Tuning a helical minibinder against NCAM1

The target, from human neural cell adhesion molecule 1 (NCAM1): GSSGSSGPSSPSIDQVEPYSSTAQVQFDEPEATGGVPILKYKAEWRAVGEEVWHSKWYDAKEASMEGIVTIVGLKPETTYAVRLAALNGKGLGEISAASEFKTQPVREPSAPKLEGSGPSSG

The starting binder, 89 residues long: EEEEEEEENEELINRLMQLLIGVVEEEVAEYKEELGLSEDSVNKIKSQIYEKAFEIVEEAAEAGNLDEDDLIEKVKEIIEEVIEEFLEQ

Modelled complex:
């Protein structure tokens, strides 16, 4: 008999690197795929306080090669929760645990702090 | 405002893909039982069906024509097509 799972196990989110309008979600592939290659990943995200999850499908070949999916269209200085699921020929798998991150402010492209004291070269 | 419209399309695409995945699972399970297909064959068939289904939804989104009933019918046609191709081999 089947184990009741119709798709792959959930991907594991390792780390999220947020930027001002995007975030790179680092993940590991599902441990249990049922012997069928992953076709797509589904990323779901929402701002904390919102009721609607946004989602996007990512091609698994590219995502698995880098181990990263990039979420776009985010608001700056906003806390989001993100989660992933994988799709293969056995169906859409379990959704991962949500990871929270906060996007960065929209500022000029510079480090958060400058080295303002100007070290002596010499 | 235009970015909000694109987000609504992506949410619609996601809901449609979720719905279509359910349709594929149900229809292919019926074919598996009817035709005596192995699990391995079913997984290969579904993989091809999902790839084509994503293409159709993406094309419909670009054309601005994301109609749930129309896409369901197209996916059912894809299911029959892929299964027929599988059986001819």
């Amino acid at each position: 008999g089947s184990s009741g799972s119709s798709g792959p196990s959930s991907p594991s989110i390792d780390q999220v690197e947020p930027y001002s309008s995007t975030a790179q979600v680092q993940f590991d592939e599902p441990e249990a795929t049922g012997g069928v290659p992953i076709l797509k990943y589904k990323a779901e995200w929402r701002a904390v306080g919102e009721e609607v999850w946004h989602s996007k499908w990512y091609d698994a070949k590219e995502a698995s090669m880098e181990g990263i999916v990039t979420i776009v269209g985010l608001k700056p200085e906003t806390t989001y929760a993100v989660r992933l699921a994988a799709l293969n020929g056995k169906g859409l798998g379990e959704i991962s645990a949500a990871s929270e991150f906060k996007t960065q402010p929209v500022r000029e492209p510079s480090a958060p702090k400058l080295e303002g004291s100007g070290p002596s070269s010499g | 405002e235009e970015e909000e419209e694109e987000e609504e399309n992506e949410e619609l695409i996601n809901r449609l893909m979720q719905l279509l995945i359910g349709v594929v699972e149900e229809e292919v399970a019926e074919y598996k039982e009817e035709l005596g297909l192995s699990e391995d064959s079913v997984n290969k068939i579904k993989s091809q069906i999902y790839e084509k289904a994503f293409e159709i939804v993406e094309e419909a989104a670009e054309a601005g024509n994301l109609d749930e009933d129309d896409l369901i019918e197209k996916v059912k046609e894809i299911i029959e097509e892929v299964i027929e191709e599988f059986l001819e081999q």

The site spanned target strands carrying L39, K40, K42, E44, H54 to W57 and L87, with nearby loops contributing V36, W53, G73 and N88 to G91. The binder's first helix lay along target K42, S55 and W57, while its second covered L39, K40, L87 and the loop around K90. All structures and binding effects here were computed rather than observed. Each variant was compared with its parent, the best design up to that point.

The first variant was E7R+N43D. Binder E7 had no lasting contact, while N43 rested against target K90. The model indicated improved binding, and this became the parent. R7 only grazed target H54, but D43 met V36 and formed a salt bridge with K90. That charge pairing was the likelier source of the gain, though the mutations were not separated.

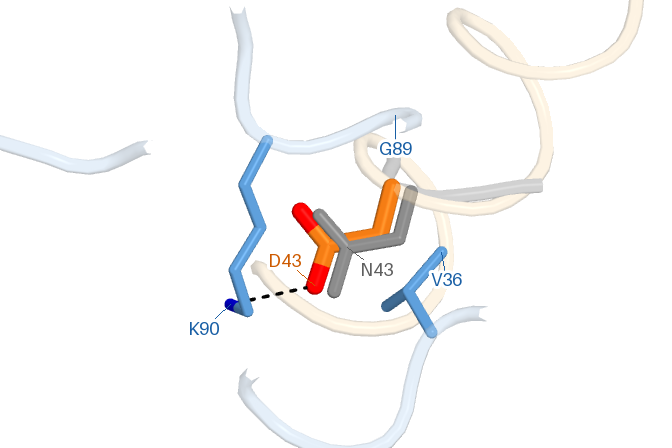
N43D beside target V36, G89 and K90, with the old side chain in gray, the new one in orange and target residues in blue. Here and below, any dashes link polar atoms that lie close in one sampled model; the discussion ignores those that don't recur across predictions.

N14V+D43Y replaced that aspartate along with binder N14, which hydrogen-bonded to the side chain and backbone of target S55. After these mutations, the binder was predicted to bind far more loosely, and the parent stayed. The model could not place the variant reliably. Valine's side chain cannot hydrogen-bond and tyrosine has no negative charge, so polar anchors on both helices were presumably lost.

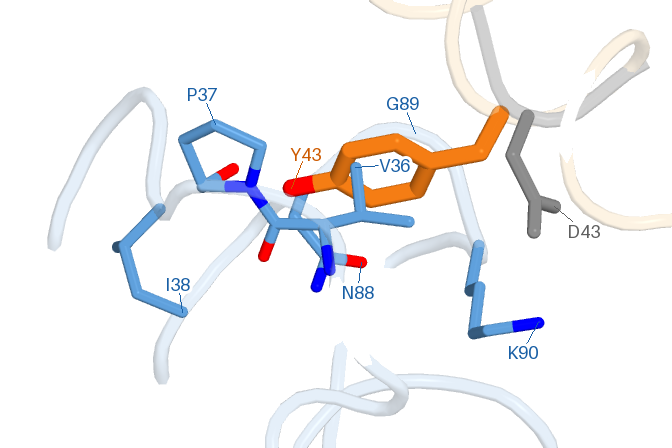
D43Y, laid onto the parent's pose, near target V36, P37, I38 and N88 to K90.

In E39L+F54Q, binder E39 had only brushed target K90, whereas F54 lay against K40, W57 and L87. The pair was expected to weaken binding greatly and was dropped. No dependable pose emerged. Putting a polar amide on that largely greasy patch seemed the more probable cause.

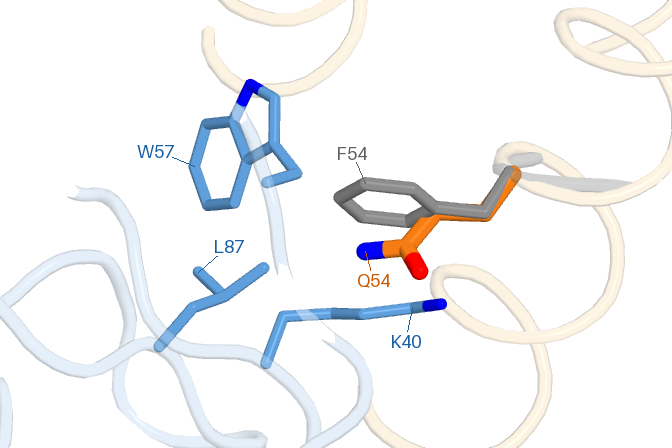
F54Q, laid onto the parent's pose, with target K40, W57 and L87.

E25F+E51F swapped two glutamates for aromatic rings. Binder E25 had skimmed target K90 and G91, and E51 sat against L39. Under these mutations, predicted binding was worse, so neither was kept. The binder's placement became uncertain, leaving no contacts to explain the loss, though either ring may have been too bulky.

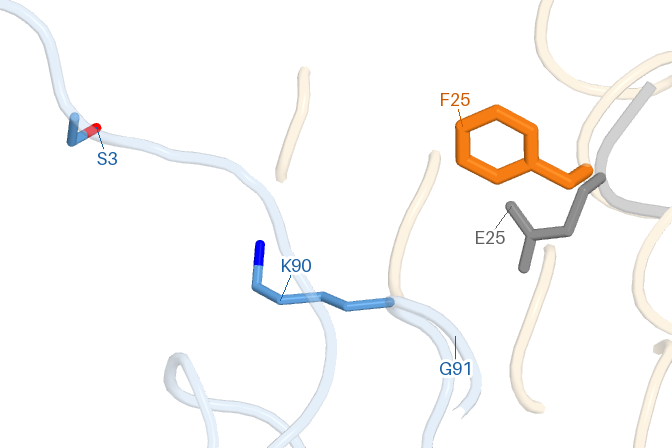
E25F near target S3, K90 and G91.

E10N+E51L changed binder E51 again, together with E10, which made a salt bridge with target K56. The modelled interaction gained strength over the parent, and both mutations were carried forward. N10 hardly reached K56, while L51 kept the contact with target L39. Leucine against leucine is a natural hydrophobic match and may have outweighed the lost bridge.

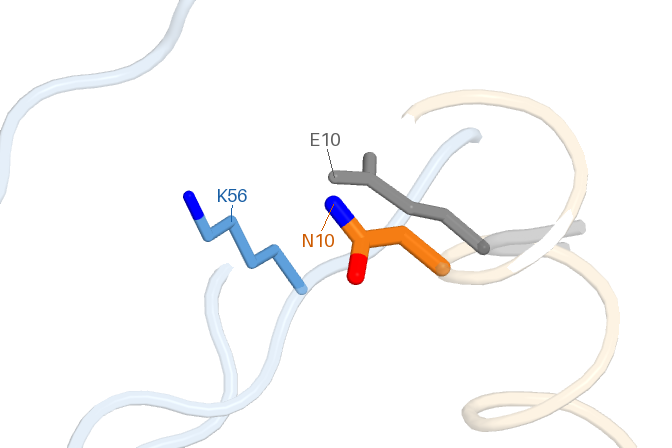
E10N next to target K56.

K76R was tried on the binder's third helix, where the lysine had no regular contact with the target. Binding held about steady, per the model, and the parent was retained. The arginine also stayed clear of the target, as might be expected of a conservative swap away from the site.

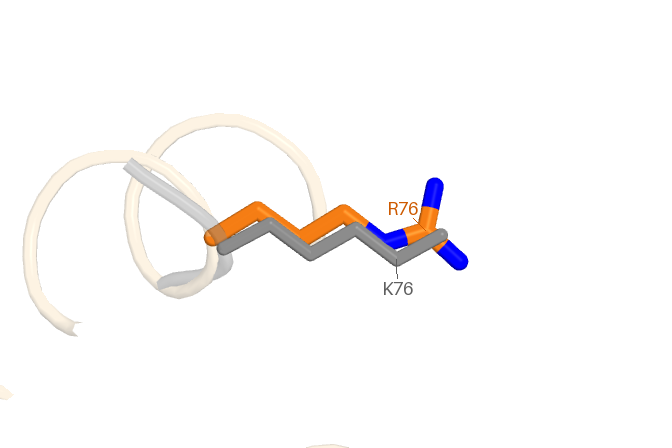
K76R, with no target residue close enough to draw.

D43Y then came up alone, replacing the aspartate that touched target V36 and paired with K90. The model pointed to impaired binding, and D43 stayed. Tyrosine leaned on target V36, G89 and K90 but made no salt bridge, suggesting that charge mattered more here than added surface. The loss was milder than with N14V+D43Y, hinting that valine had done harm of its own, although the parents differed.

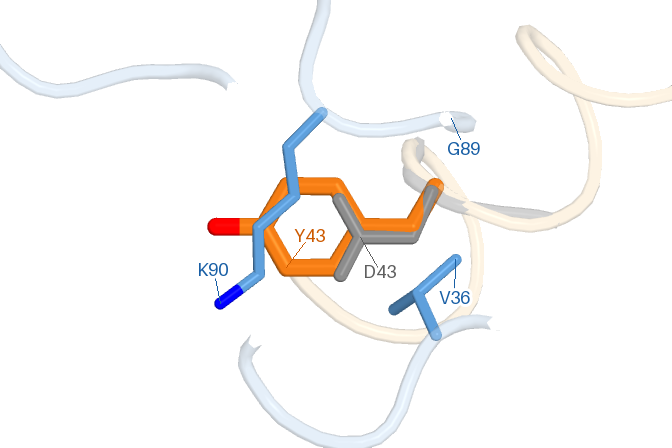
D43Y with target V36, G89 and K90.

N14D altered an asparagine that by now hydrogen-bonded to both S55 and W57 of the target. After this mutation the binder was predicted to bind more tightly, giving a new parent. D14 kept hydrogen bonds to both residues and added a salt bridge with target K42. Elsewhere, binder F54 traded target W57 for L39, and binder E11 lost a hydrogen bond to H54. Aspartate has nearly the shape of asparagine, so it probably supplied a useful charge while fitting the same space.

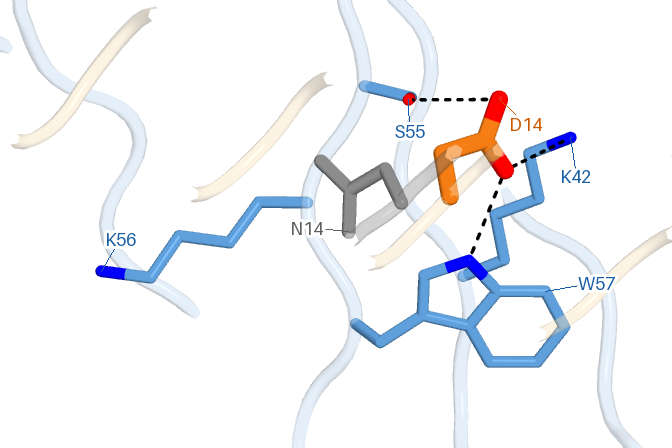
N14D among target K42, S55, K56 and W57.

F54N replaced the binder ring that now rested on target L39, K40 and L87. It was expected to weaken binding sharply and was set aside. N54 hydrogen-bonded to K40 but lost the contacts with both leucines. As a lone mutation, it gave good evidence that a hydrogen bond was a poor substitute for nonpolar bulk here.

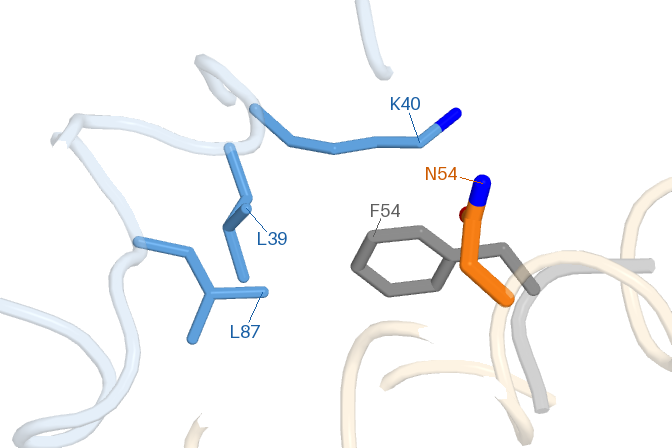
F54N with target L39, K40 and L87.

E6V+R7H acted early in the first helix, where binder E6 had a salt bridge with target K56 and R7 just reached G73. Under this pair, computed binding was essentially unaffected, and the parent stood. V6 made no lasting contact, while H7 settled against target G73 and hydrogen-bonded to the backbone of V72. Either the loss and gain cancelled, or neither mattered much.

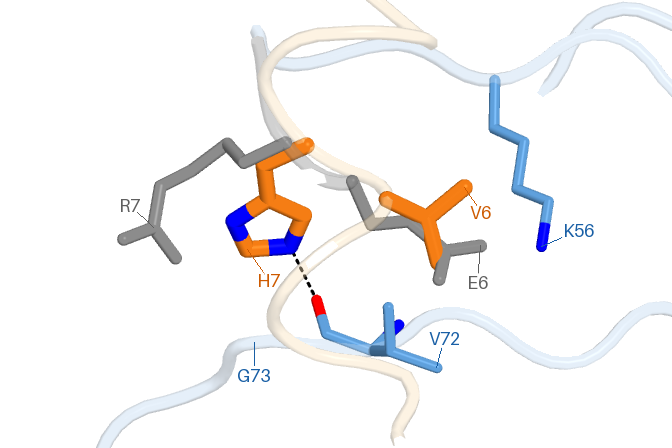
E6V+R7H near target K56, V72 and G73.

D14Y+Q18E changed binder D14, with its bonds to target K42, S55 and W57, and Q18, which lightly touched K42, W57 and L92. The predicted interaction lost a great deal of strength against the parent, and the variant was discarded. Y14 merely lay against S55, while E18 took over the salt bridge to K42. Pairing that lysine from another position apparently could not replace the aspartate's whole network.

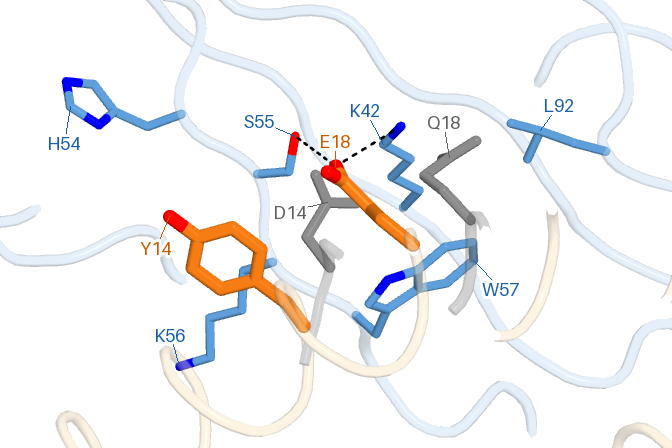
D14Y+Q18E with target K42, H54, S55, K56, W57 and L92.

M17W+K46Q was tried next. Binder M17 rested on target W57, and K46 ran along G89 and K90, hydrogen-bonding to their backbone. Binding dropped steeply, per the model, so the parent remained. No trustworthy pose was found. Tryptophan may have crowded W57, or glutamine may have failed to hold the loop, but the two could not be told apart.

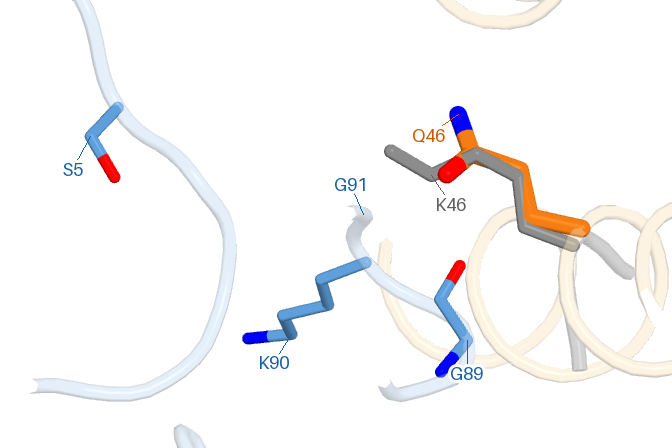
K46Q near target S5, G89, K90 and G91.

D14Q+D43E lengthened both binder side chains that paired with target K42 and K90. The model indicated severely impaired binding, and both aspartates were kept. The pose shifted: Q14 touched S55 and K56 without the former polar bonds, and binder K46 lost its hydrogen bond to target G89. E43 still met V36 and K90 but made no salt bridge despite its charge, so length may have mattered too.

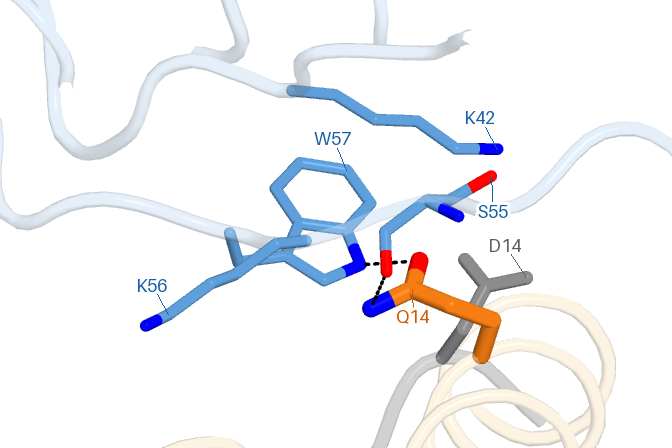
D14Q with target K42, S55, K56 and W57.

A53V+F54M changed binder A53, which had no stable target contact, and F54, on target L39, K40 and L87. After this pair the binder was predicted to bind more loosely, and the variant was not adopted. V53 stayed off the target, M54 touched only K40, and binder K46 again lost its bond to G89. Flexible methionine may have filled the space less well than a ring, though valine could have contributed.

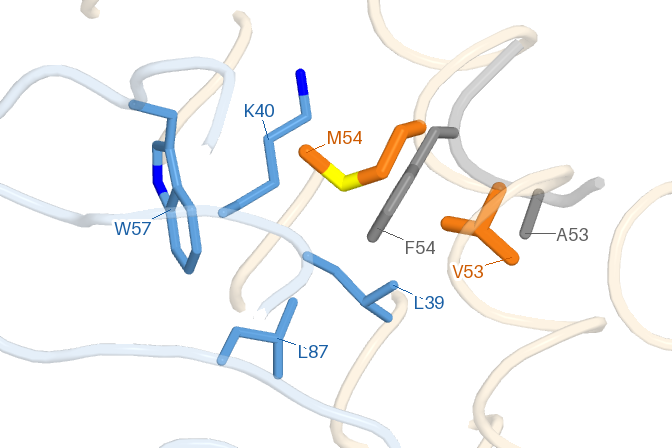
A53V+F54M with target L39, K40, W57 and L87.

E25K+F54I replaced the same phenylalanine, plus binder E25 at the fringe of target K90 and G91. It was expected to leave binding about as it was, and the parent continued. K25 reached G4 in the target's N-terminal tail, while I54 touched only K40. Methionine had the same reduced contact, so contacts did not explain the difference. Isoleucine may have been an adequate hydrophobic stand-in, or K25 may have compensated.

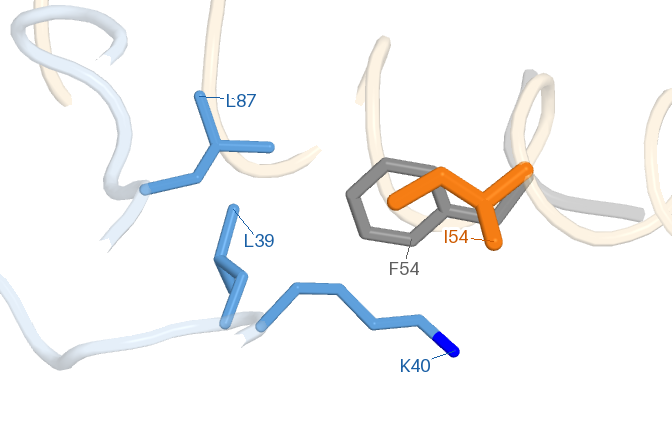
F54I with target L39, K40 and L87.

E3L+D67N removed two binder acids, in the first helix and a loop, neither in steady contact with the target. Under these mutations predicted binding was better, and they joined the parent. The new residues also stayed off the target. Binder E11 regained its hydrogen bond to target H54 and D14 nestled against K42, while binder M17 and F54 lost touch with W57 and L39, respectively. Any benefit was presumably indirect.

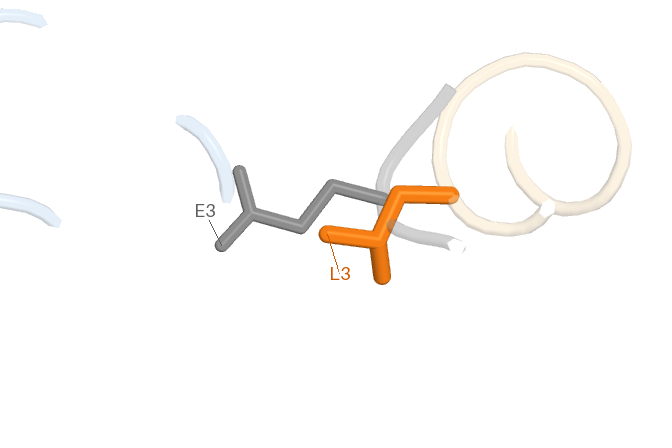
E3L, with no target residue near enough to show.

E1S changed the binder's first residue, another glutamate without a lasting target contact. The modelled interaction gained strength, and the variant became the parent. Serine made no contact either, and binder I21 lost one with target L92, so the interface offered no explanation.

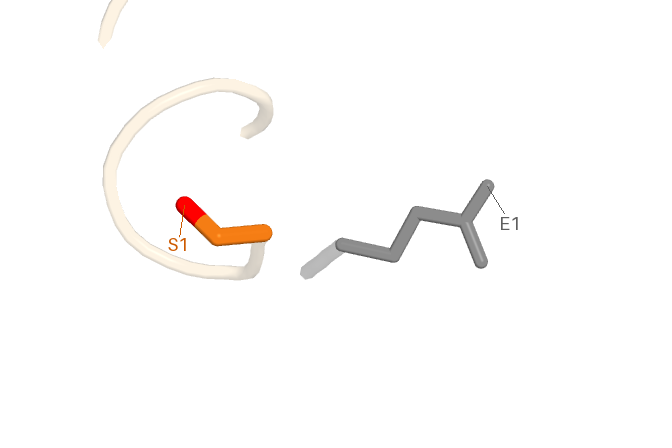
E1S, with no target residue within drawing range.

N9V+F54H was tried on that parent, where binder N9 did not engage the target and F54 lay on K40, W57 and L87. Binding fell heavily, per the model, and the variant was rejected. V9 made no contact, and H54 of the binder touched and hydrogen-bonded to target K40 but left W57 and L87. This echoed F54N, suggesting that a smaller, polar ring could not do phenylalanine's job.

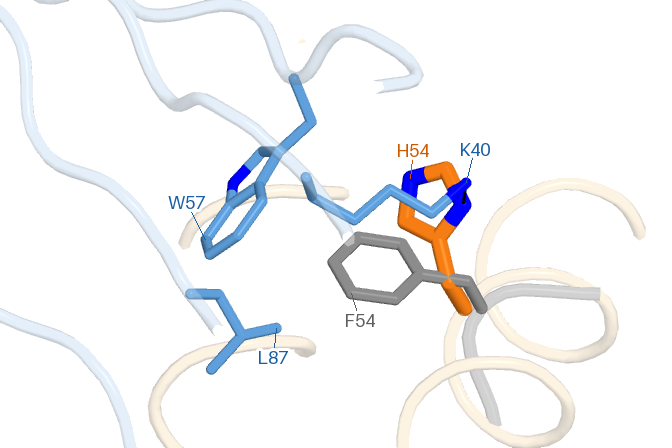
F54H with target K40, W57 and L87.

The best design overall was therefore the E1S variant, carrying E1S+E3L+E7R+E10N+N14D+N43D+E51L+D67N. It was predicted to bind far better than the start, with a confidently modelled interface.

Its sequence: SELEEERENNELIDRLMQLLIGVVEEEVAEYKEELGLSEDSVDKIKSQIYLKAFEIVEEAAEAGNLNEDDLIEKVKEIIEEVIEEFLEQ

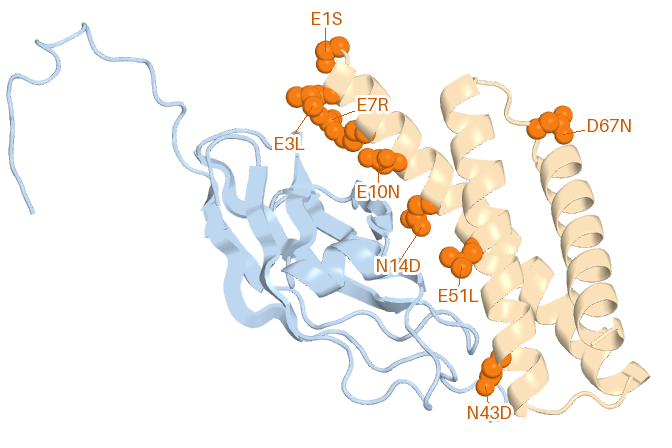
The whole final complex, with the target in pale blue, the binder in pale orange and side chains that differ from the start as orange spheres.

For this target, the predictions favored a hydrophobic center flanked by short acids. Binder I21, Y50, L51 and F54 covered the patch formed by target L39, K40, W57 and L87. Position 54 did best with phenylalanine, with isoleucine a possible alternative, and leucine appeared to suit position 51. Aspartate at binder 14 paired with target K42 and hydrogen-bonded to S55 and W57, despite the like charge of target E44 nearby, while aspartate at 43 paired with K90. Around these, binder K46 and S47 held the backbone of target G89, and R7 and E11 met target H54.

The predictions argued against polar side chains at binder 54 and against replacing either aspartate with something larger. Large aromatics at 17, 25 or 51 and glutamine at 46 also deserved caution, though each appeared only in a paired variant.